# Nanobody substitutions against a hemerythrin domain protein

The target is a hemerythrin domain-containing protein from Anaeromyxobacter, possibly just one domain of it. The site is a largely helical surface with both charged and hydrophobic side chains.

Target sequence: MSVEWTRDLALEHEELDHEHALLFARLDAVSALLDTGAPAEIEQAVAALADALVSHLAAEEALMEEAHYPERGRHKSAHELFVADFLRMRAELREEGPTPFVASWLRIRIPEWLRFHIRVNDAPLAAHLARPHPGPQPRPQPRPQPRPQPDDLRPRKRRRRRDGGRPA

Starting nanobody: QVQLVESGGGLVQAGGSLRLSCTASGRTSSIYAMAWFRQAPGKEREFLATVSWSSGATYYMDSVKGRFTISRDKGKNTVYLQMDSLKPEDTAVYYCTAEDLEDATIEYWGQGTQVTVSS

Co-folded model of the target and the binder:
């Protein structure tokens, strides 16, 4: 299974896409070390991955807070669950080395989670950020506005999906 | 394909407790996390809590933290929501959801169970 960032994961958000590609590159490098690397090399690579991951997730949370993203609580919960699980894997790496559990996490679980998270959580966030927002300070003029923009704007005119199954 | 069935809803007085259950069936081997939402009449769905399927790690929204407890039993393919110190504003239909990592675009939802808290 490929551990690379692929074009189907593109969010059309330059900074997030760049950071996602870097995370996949670090995962690929860690996967290569699991076969031939010394334990200290593996631990250093996992520490660098952990730092990059935590920094990336914090950057997403800052974007959500700044945008007043309505789904930020649910999105943050996905970060918190994964970080808790990652720390358990990392504790095993530290205490027992690259066990089959640790190796399977680094080769399979983390890339699977990232792809899922990008598609399910980050894509709706990126879509929200791309909507034309007036920002924190726009005030209507006292005069009549020029004309309202119709709903024929950019390709991403759809409001978020309503979905997940059926609300009841 | 995963099917979710909630149960345990009902009528309860303010200050009381209920325990909701949600049992998953079908292809459950790739479930990553399960969660509870609720929807009160005239309101949008509200995310409440989630639990990691493999580790049992949890996260709660502030509105229910300290009063609600999510847990899971992997042997029974079941997630629970223990709701204590219930208030009339907790009245809603409660839904469970499941996230399946193999199908990254699908969230599975149950049909919901009604909880009514009377004053």
């Amino acid at each position: 299974m490929s551990v690379e960032w692929t074009r189907d994961l593109a969010l059309e958000h330059e900074e997030l896409d760049h950071e996602h590609a870097l995370l996949f590159a670090r995962l690929d490098a860690v996967s290569a070390l699991l076969d031939t690397g010394a334990p200290a090399e593996i631990e250093q690579a996992v520490a660098a991955l952990a730092d990059a991951l935590v920094s990336h997730l914090a950057a997403e949370e800052a974007l959500m807070e700044e945008a007043h993203y309505p789904e930020r609580g649910r999105h943050k919960s996905a970060h918190e669950l994964f970080v808790a699980d990652f720390l358990r894997m990392r504790a095993e790496l530290r205490e027992e080395g690259p066990t089959p559990f640790v190796a399977s996490w680094l080769r399979i679980r983390i890339p699977e989670w990232l792809r899922f998270h990008i598609r399910v959580n980050d894509a709706p966030l990126a879509a929200h950020l791309a909507r034309p927002h007036p920002g924190p300070q726009p005030r209507p003029q006292p005069r009549p506005q020029p004309r309202p923009q119709p709903d024929d704007l950019r390709p991403r005119k759809r409001r978020r999906r309503r979905d997940g199954g059926r609300p009841a | 394909q995963v099917q979710l069935v909630e149960s345990g809803g009902g009528l309860v007085q303010a200050g009381g407790s209920l325990r909701l259950s949600c049992t998953a069936s079908g292809r459950t081997s790739s479930i990553y996390a399960m969660a509870w939402f609720r929807q009160a009449p005239g309101k949008e769905r509200e995310f409440l809590a989630t639990v990691s399927w493999s580790s049992g790690a949890t996260y709660y929204m502030d509105s229910v933290k300290g009063r609600f407890t999510i847990s899971r039993d992997k042997g029974k393919n079941t997630v629970y929501l223990q709701m204590d110190s219930l208030k009339p504003e907790d009245t809603a239909v409660y839904y469970c959801t499941a996230e399946d990592l193999e199908d990254a675009t699908i969230e599975y939802w149950g049909q919901g169970t009604q909880v009514t808290v009377s004053s």

All structures and outcomes here come from computation, and none was measured experimentally. Numbering runs sequentially along each chain, without an antibody scheme. Each step makes substitutions in the nanobody and is compared with the parent sequence, the best design so far.

## Step 1: Y32→R, Y59→W, L101→F, E107→S

Problem: What do these changes across all three CDR loops do?

Solution: The variant ranks far worse, with no reliable binding position. In the parent, Y32 rests on target W113, Y59 on target S77 and E80, and L101 on target R109, E112 and F116. E107 forms a salt bridge with target R74, which serine cannot reproduce. No single substitution can be blamed.

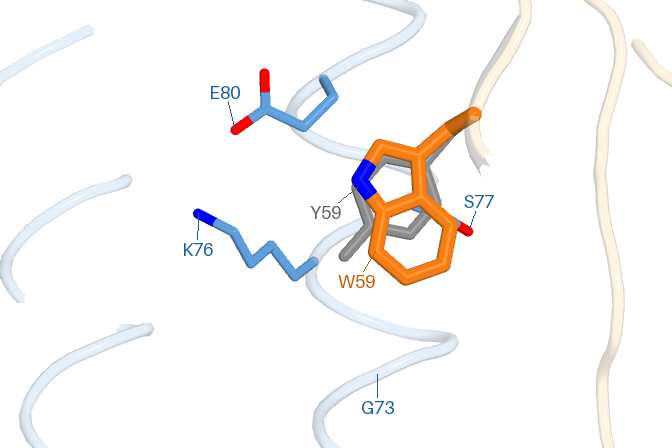
Y59→W near target K76, S77 and E80, with the old side chain gray, the new one orange and the target blue. Here and below, any dashes link polar atoms that lie close in one sampled model; only those that persist from model to model count as bonds in the text.

## Step 2: V51→F, S52→I, S55→Y, Y59→N

Problem: How does this remodelled CDR2 fare?

Solution: It underperforms badly in silico and cannot be placed confidently. The parent's S52 and S55 hydrogen-bond to target D85. Isoleucine has no hydroxyl and tyrosine holds its own much farther out, so those bonds may be lost, though the other substitutions could also contribute.

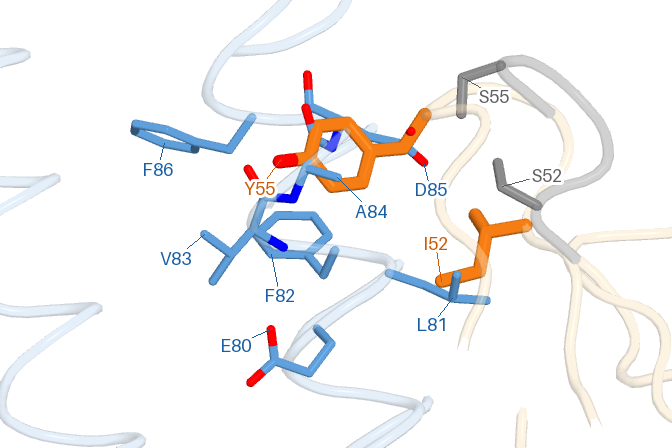
S55→Y and S52→I near target L81, A84 and D85.

## Step 3: A57→L

Problem: What does leucine do at CDR2 position 57?

Solution: It is predicted to destabilize the complex greatly, leaving no dependable pose. A57 only grazes target L81, A84 and D85, but the gap may be too narrow for a branched side chain.

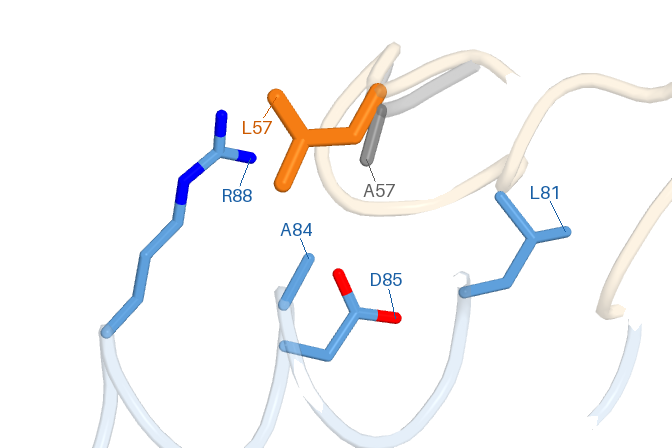
A57→L near target L81, A84, D85 and R88.

## Step 4: A104→S

Problem: What follows from adding a hydroxyl in CDR3?

Solution: The variant ranks worse. A104 lies against target F116, whereas serine hydrogen-bonds to target R119 in a shifted pose. The new bond apparently does not repay the lost nonpolar contact.

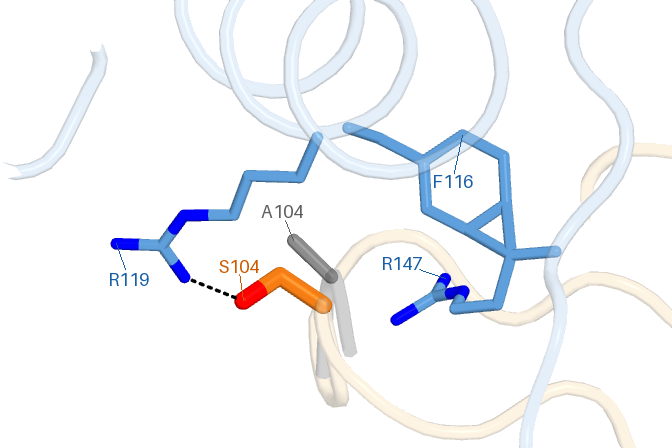
A104→S near target F116, R119 and R147.

## Step 5: S52→T

Problem: How does an extra methyl group affect CDR2?

Solution: Threonine is predicted to diminish binding sharply. S52 touches target L81 and bonds to target D85, but T52 meets target A25 in a different pose altogether. Although the hydroxyl remains, the branch may not fit the original site.

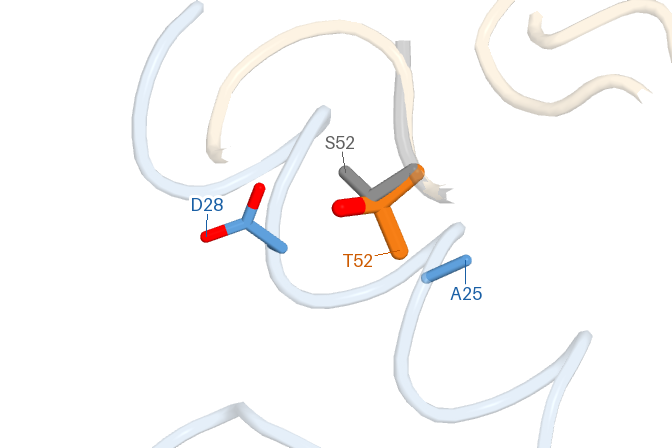
T52, from S52→T, near target A25 and D28.

## Step 6: I106→S

Problem: What happens when this CDR3 isoleucine becomes small and polar?

Solution: The variant outperforms the parent in silico and replaces it. The pose shifts, but neither residue touches the target consistently, so contacts do not explain the gain.

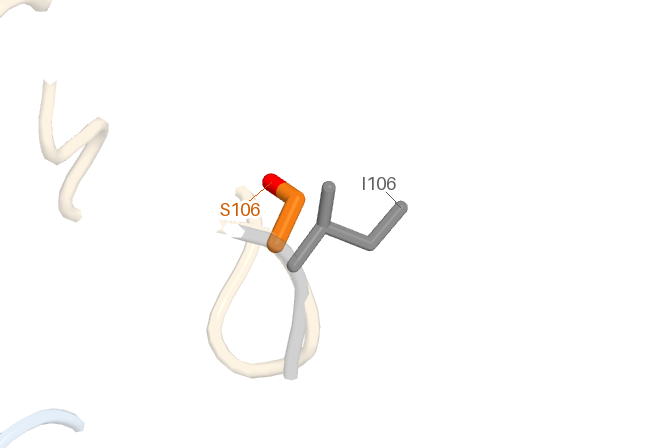
I106→S, with no target residue close enough to draw.

## Step 7: Y32→F

Problem: What is the effect of removing this CDR1 hydroxyl?

Solution: It is expected to reduce affinity greatly. F32 keeps tyrosine's contact with target W113 and adds target F116. As the pose shifts, binder S54 and S55 gain hydrogen bonds to target D85 and R88, and binder E102 leaves the like-charged target E112. These favorable-looking changes leave the result unexplained.

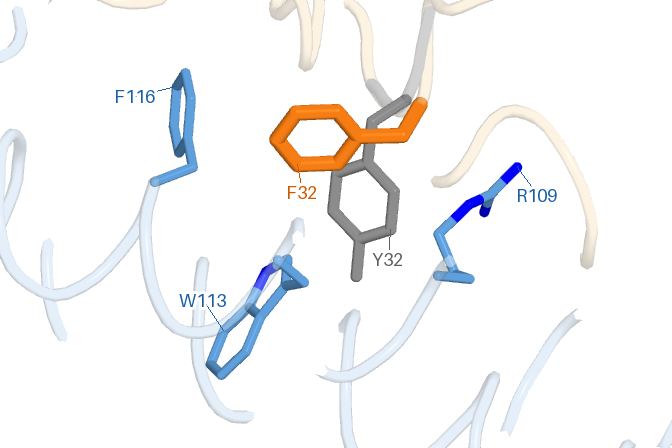
Y32→F near target R109, W113 and F116.

## Step 8: T50→S, A57→L, Y59→N, E102→N

Problem: How do these CDR2 and CDR3 changes combine?

Solution: The design ranks far worse and has no trustworthy pose. N102 removes a negative charge near target E112, but smaller residues replace T50, on target L81, and Y59, on target K76, S77 and E80. A57→L, already damaging alone, may be enough to explain the loss.

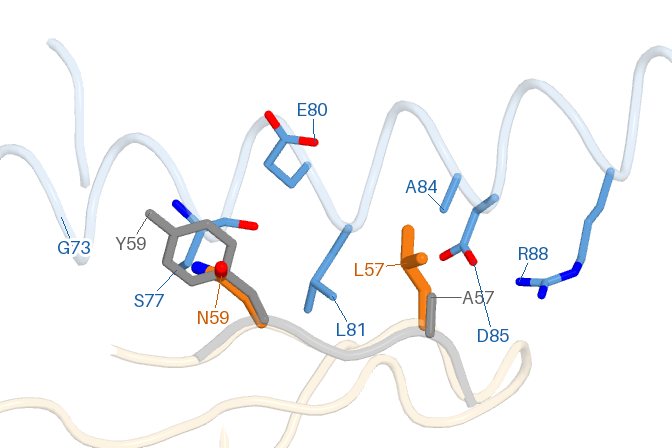
Y59→N and A57→L near target S77, E80, L81 and A84.

## Step 9: T50→Y

Problem: What does an aromatic ring do at the start of CDR2?

Solution: Tyrosine is predicted to destabilize the complex severely, and no convincing pose emerges. T50 already sits against target L81, so a much larger side chain probably crowds the helix.

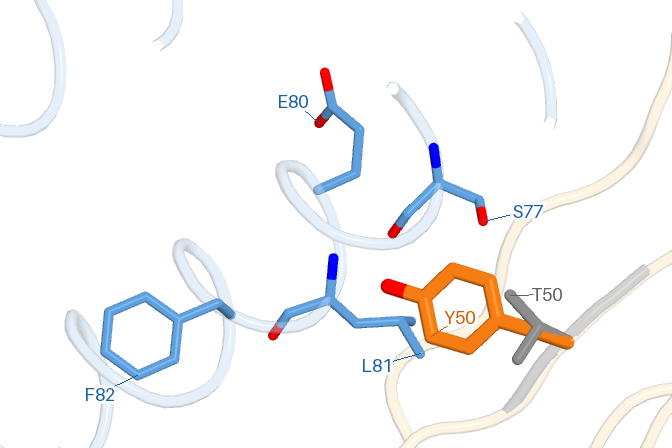
T50→Y near target S77, E80 and L81.

## Step 10: D100→Q

Problem: How does a neutral amide compare with this CDR3 acid?

Solution: Glutamine is predicted to boost binding, and the variant becomes the parent sequence. Both residues merely brush target F116, and binder A104 loses its packing there as the pose shifts. Removing a charge from an acidic loop may help, but the contacts show no clear cause.

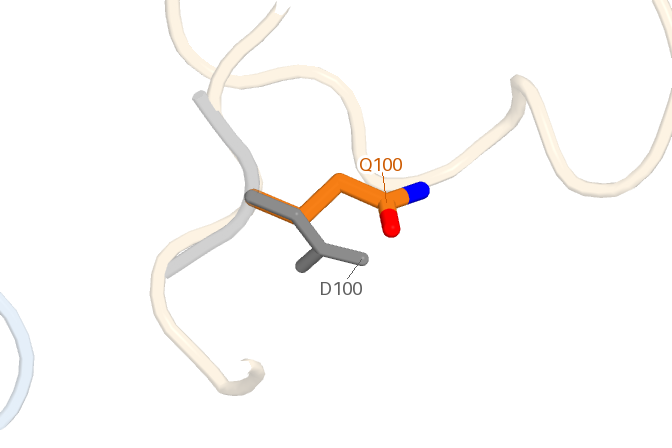
D100→Q, with no target residue near enough to show.

## Step 11: V51→F

Problem: What does a larger side chain do at CDR2 position 51?

Solution: The variant underperforms in silico. Both residues scarcely reach target L81, yet the pose shifts. The ring may disturb the loop itself.

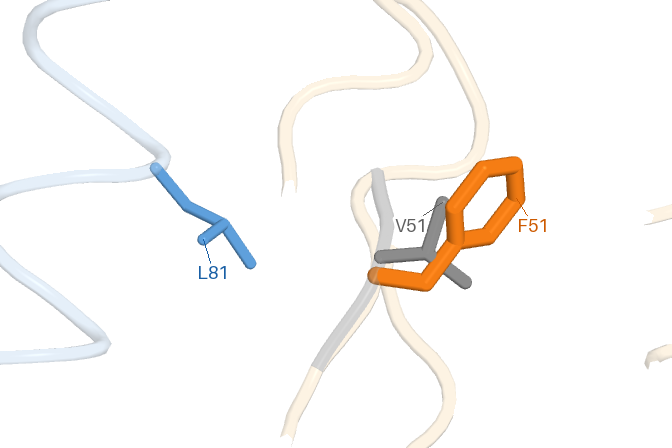
V51→F near target L81.

## Step 12: A35→L, Y59→T, D103→E, A104→K

Problem: How do three larger residues and one smaller one fare together?

Solution: They are expected to reduce affinity greatly, with no confident placement. In the parent, A35, D103 and A104 only skim target R74, F116 and V120, respectively. Threonine cannot match Y59's broad coverage of the target helix, although crowding elsewhere is also possible.

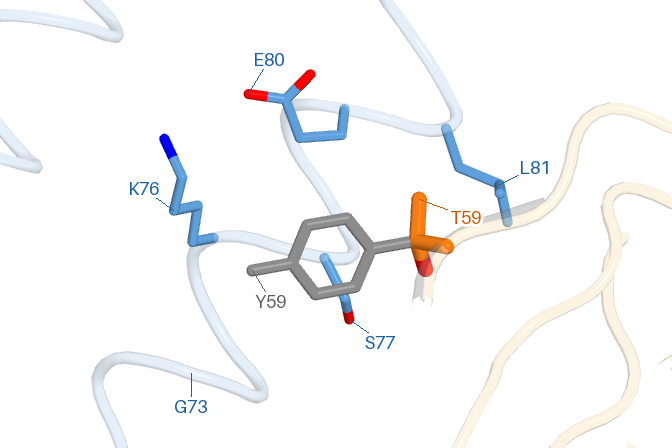
Y59→T near target K76, S77 and E80.

## Step 13: S30→G, Y32→F, S54→F, E102→G

Problem: What do two glycines and two phenylalanines bring?

Solution: The variant ranks better and becomes the parent sequence. S54 hardly reaches target D85, whereas F54 packs against target D85, R88, F101 and W105, and its backbone hydrogen-bonds to R88. F32 extends from target W113 to F116, G102 removes the like charge beside target E112, and position 30 still makes no steady contact. The pose shifts, and binder S55 loses its packing on target R88.

The aromatic packing at 54 is a plausible contributor, but it is not isolated. Y32→F ranks far worse alone in step 7, so it is either context-dependent or outweighed here.

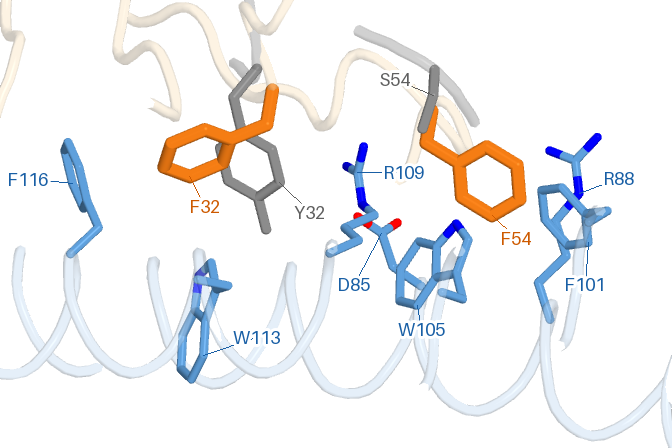
Y32→F and S54→F near target R88, F101, W105, W113 and F116.

## Step 14: F32→W, T58→S, Y59→H, G102→P

Problem: What comes of exchanging these rings and adding a proline?

Solution: The set is predicted to diminish binding greatly. W32 keeps target W113 but loses F116, and H59 gains a hydrogen bond to target S77 but loses K76. Position 58 still grazes target L81, while P102 has no steady contact. In the shifted pose, binder A104 regains target F116, but binder F47 leaves target G73 and binder E99 loses its salt bridge to target R74. These losses may together outweigh the gains.

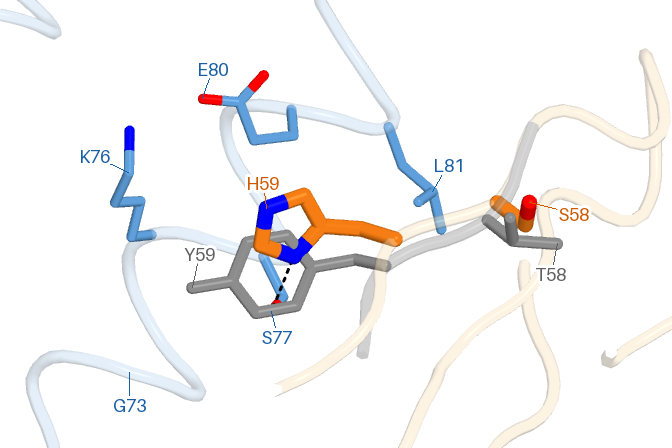
Y59→H and T58→S near target K76, S77, E80 and L81.

## Step 15: V51→I

Problem: How does isoleucine compare with this CDR2 valine?

Solution: It ranks about the same, and the parent stays. Contact with target L81 remains marginal. Position 51 seems to accept a similar branched residue more readily than a ring.

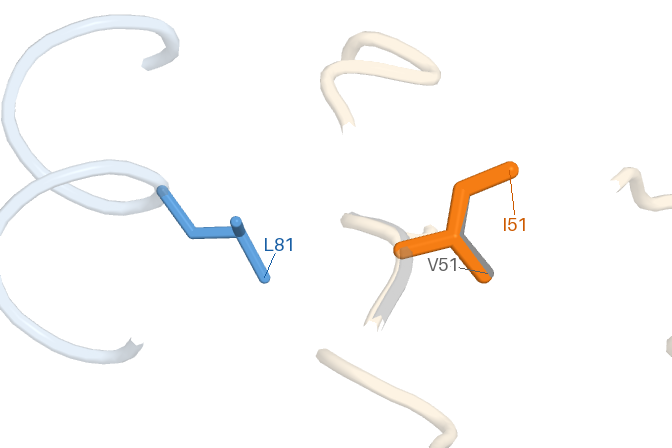
V51→I near target L81.

## Step 16: D103→S

Problem: What does removing this CDR3 charge do?

Solution: Predicted binding is essentially unchanged, so the parent is kept. Neither residue steadily contacts the target, which may explain the indifference.

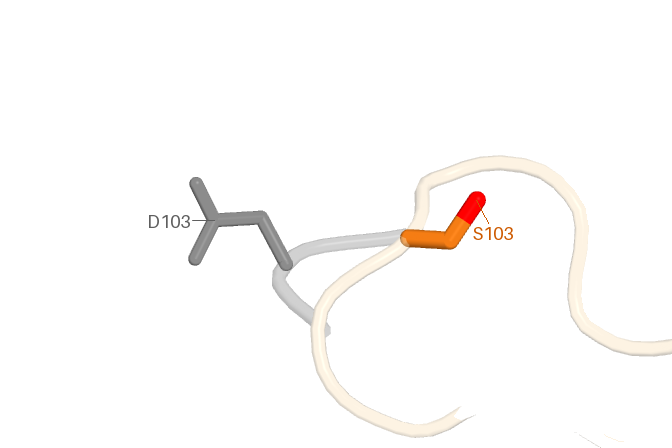
D103→S, with no target residue in drawing range.

## The resulting design

The best design comes from step 13 and carries S30→G, Y32→F, S54→F, D100→Q, E102→G and I106→S. It ranks far better than the start, with a confidently predicted interface.

Final nanobody: QVQLVESGGGLVQAGGSLRLSCTASGRTSGIFAMAWFRQAPGKEREFLATVSWFSGATYYMDSVKGRFTISRDKGKNTVYLQMDSLKPEDTAVYYCTAEQLGDATSEYWGQGTQVTVSS

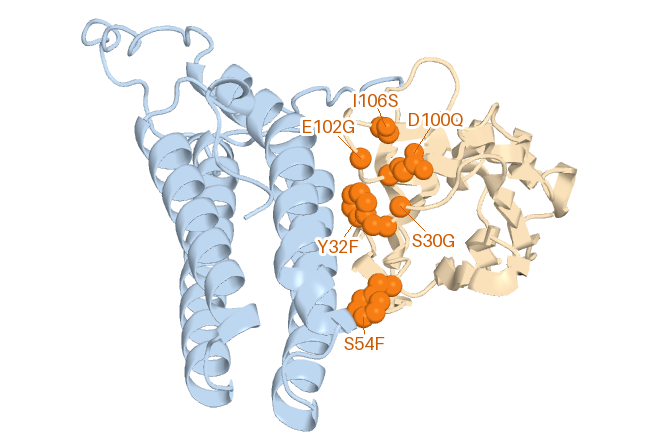
The final complex, with the target pale blue, the nanobody pale orange and the substituted side chains as orange spheres.

## What this target wants

The predictions favor a design with aromatic and aliphatic side chains on the target's hydrophobic patches: binder F54 against target F101 and W105, and binder F32 and L101 against target W113 and F116. The F32 choice is supported only in combination.

They also favor keeping polar partners for the target's charges. Binder S52 and S55 bond to target D85, while binder E99 and E107 pair with target R74. Framework F37, F47 and M61, together with CDR2 T50 and Y59, cover the target helix from G73 to L81. Every variant replacing Y59 ranks far worse, though always alongside other substitutions.

Avoid added bulk at binder positions 50, 52 and 57, a ring at 51, and serine at 104. Finally, judge the whole complex: S106 and Q100 rank better with little or no target contact, while an added hydrogen bond can accompany weaker predicted binding.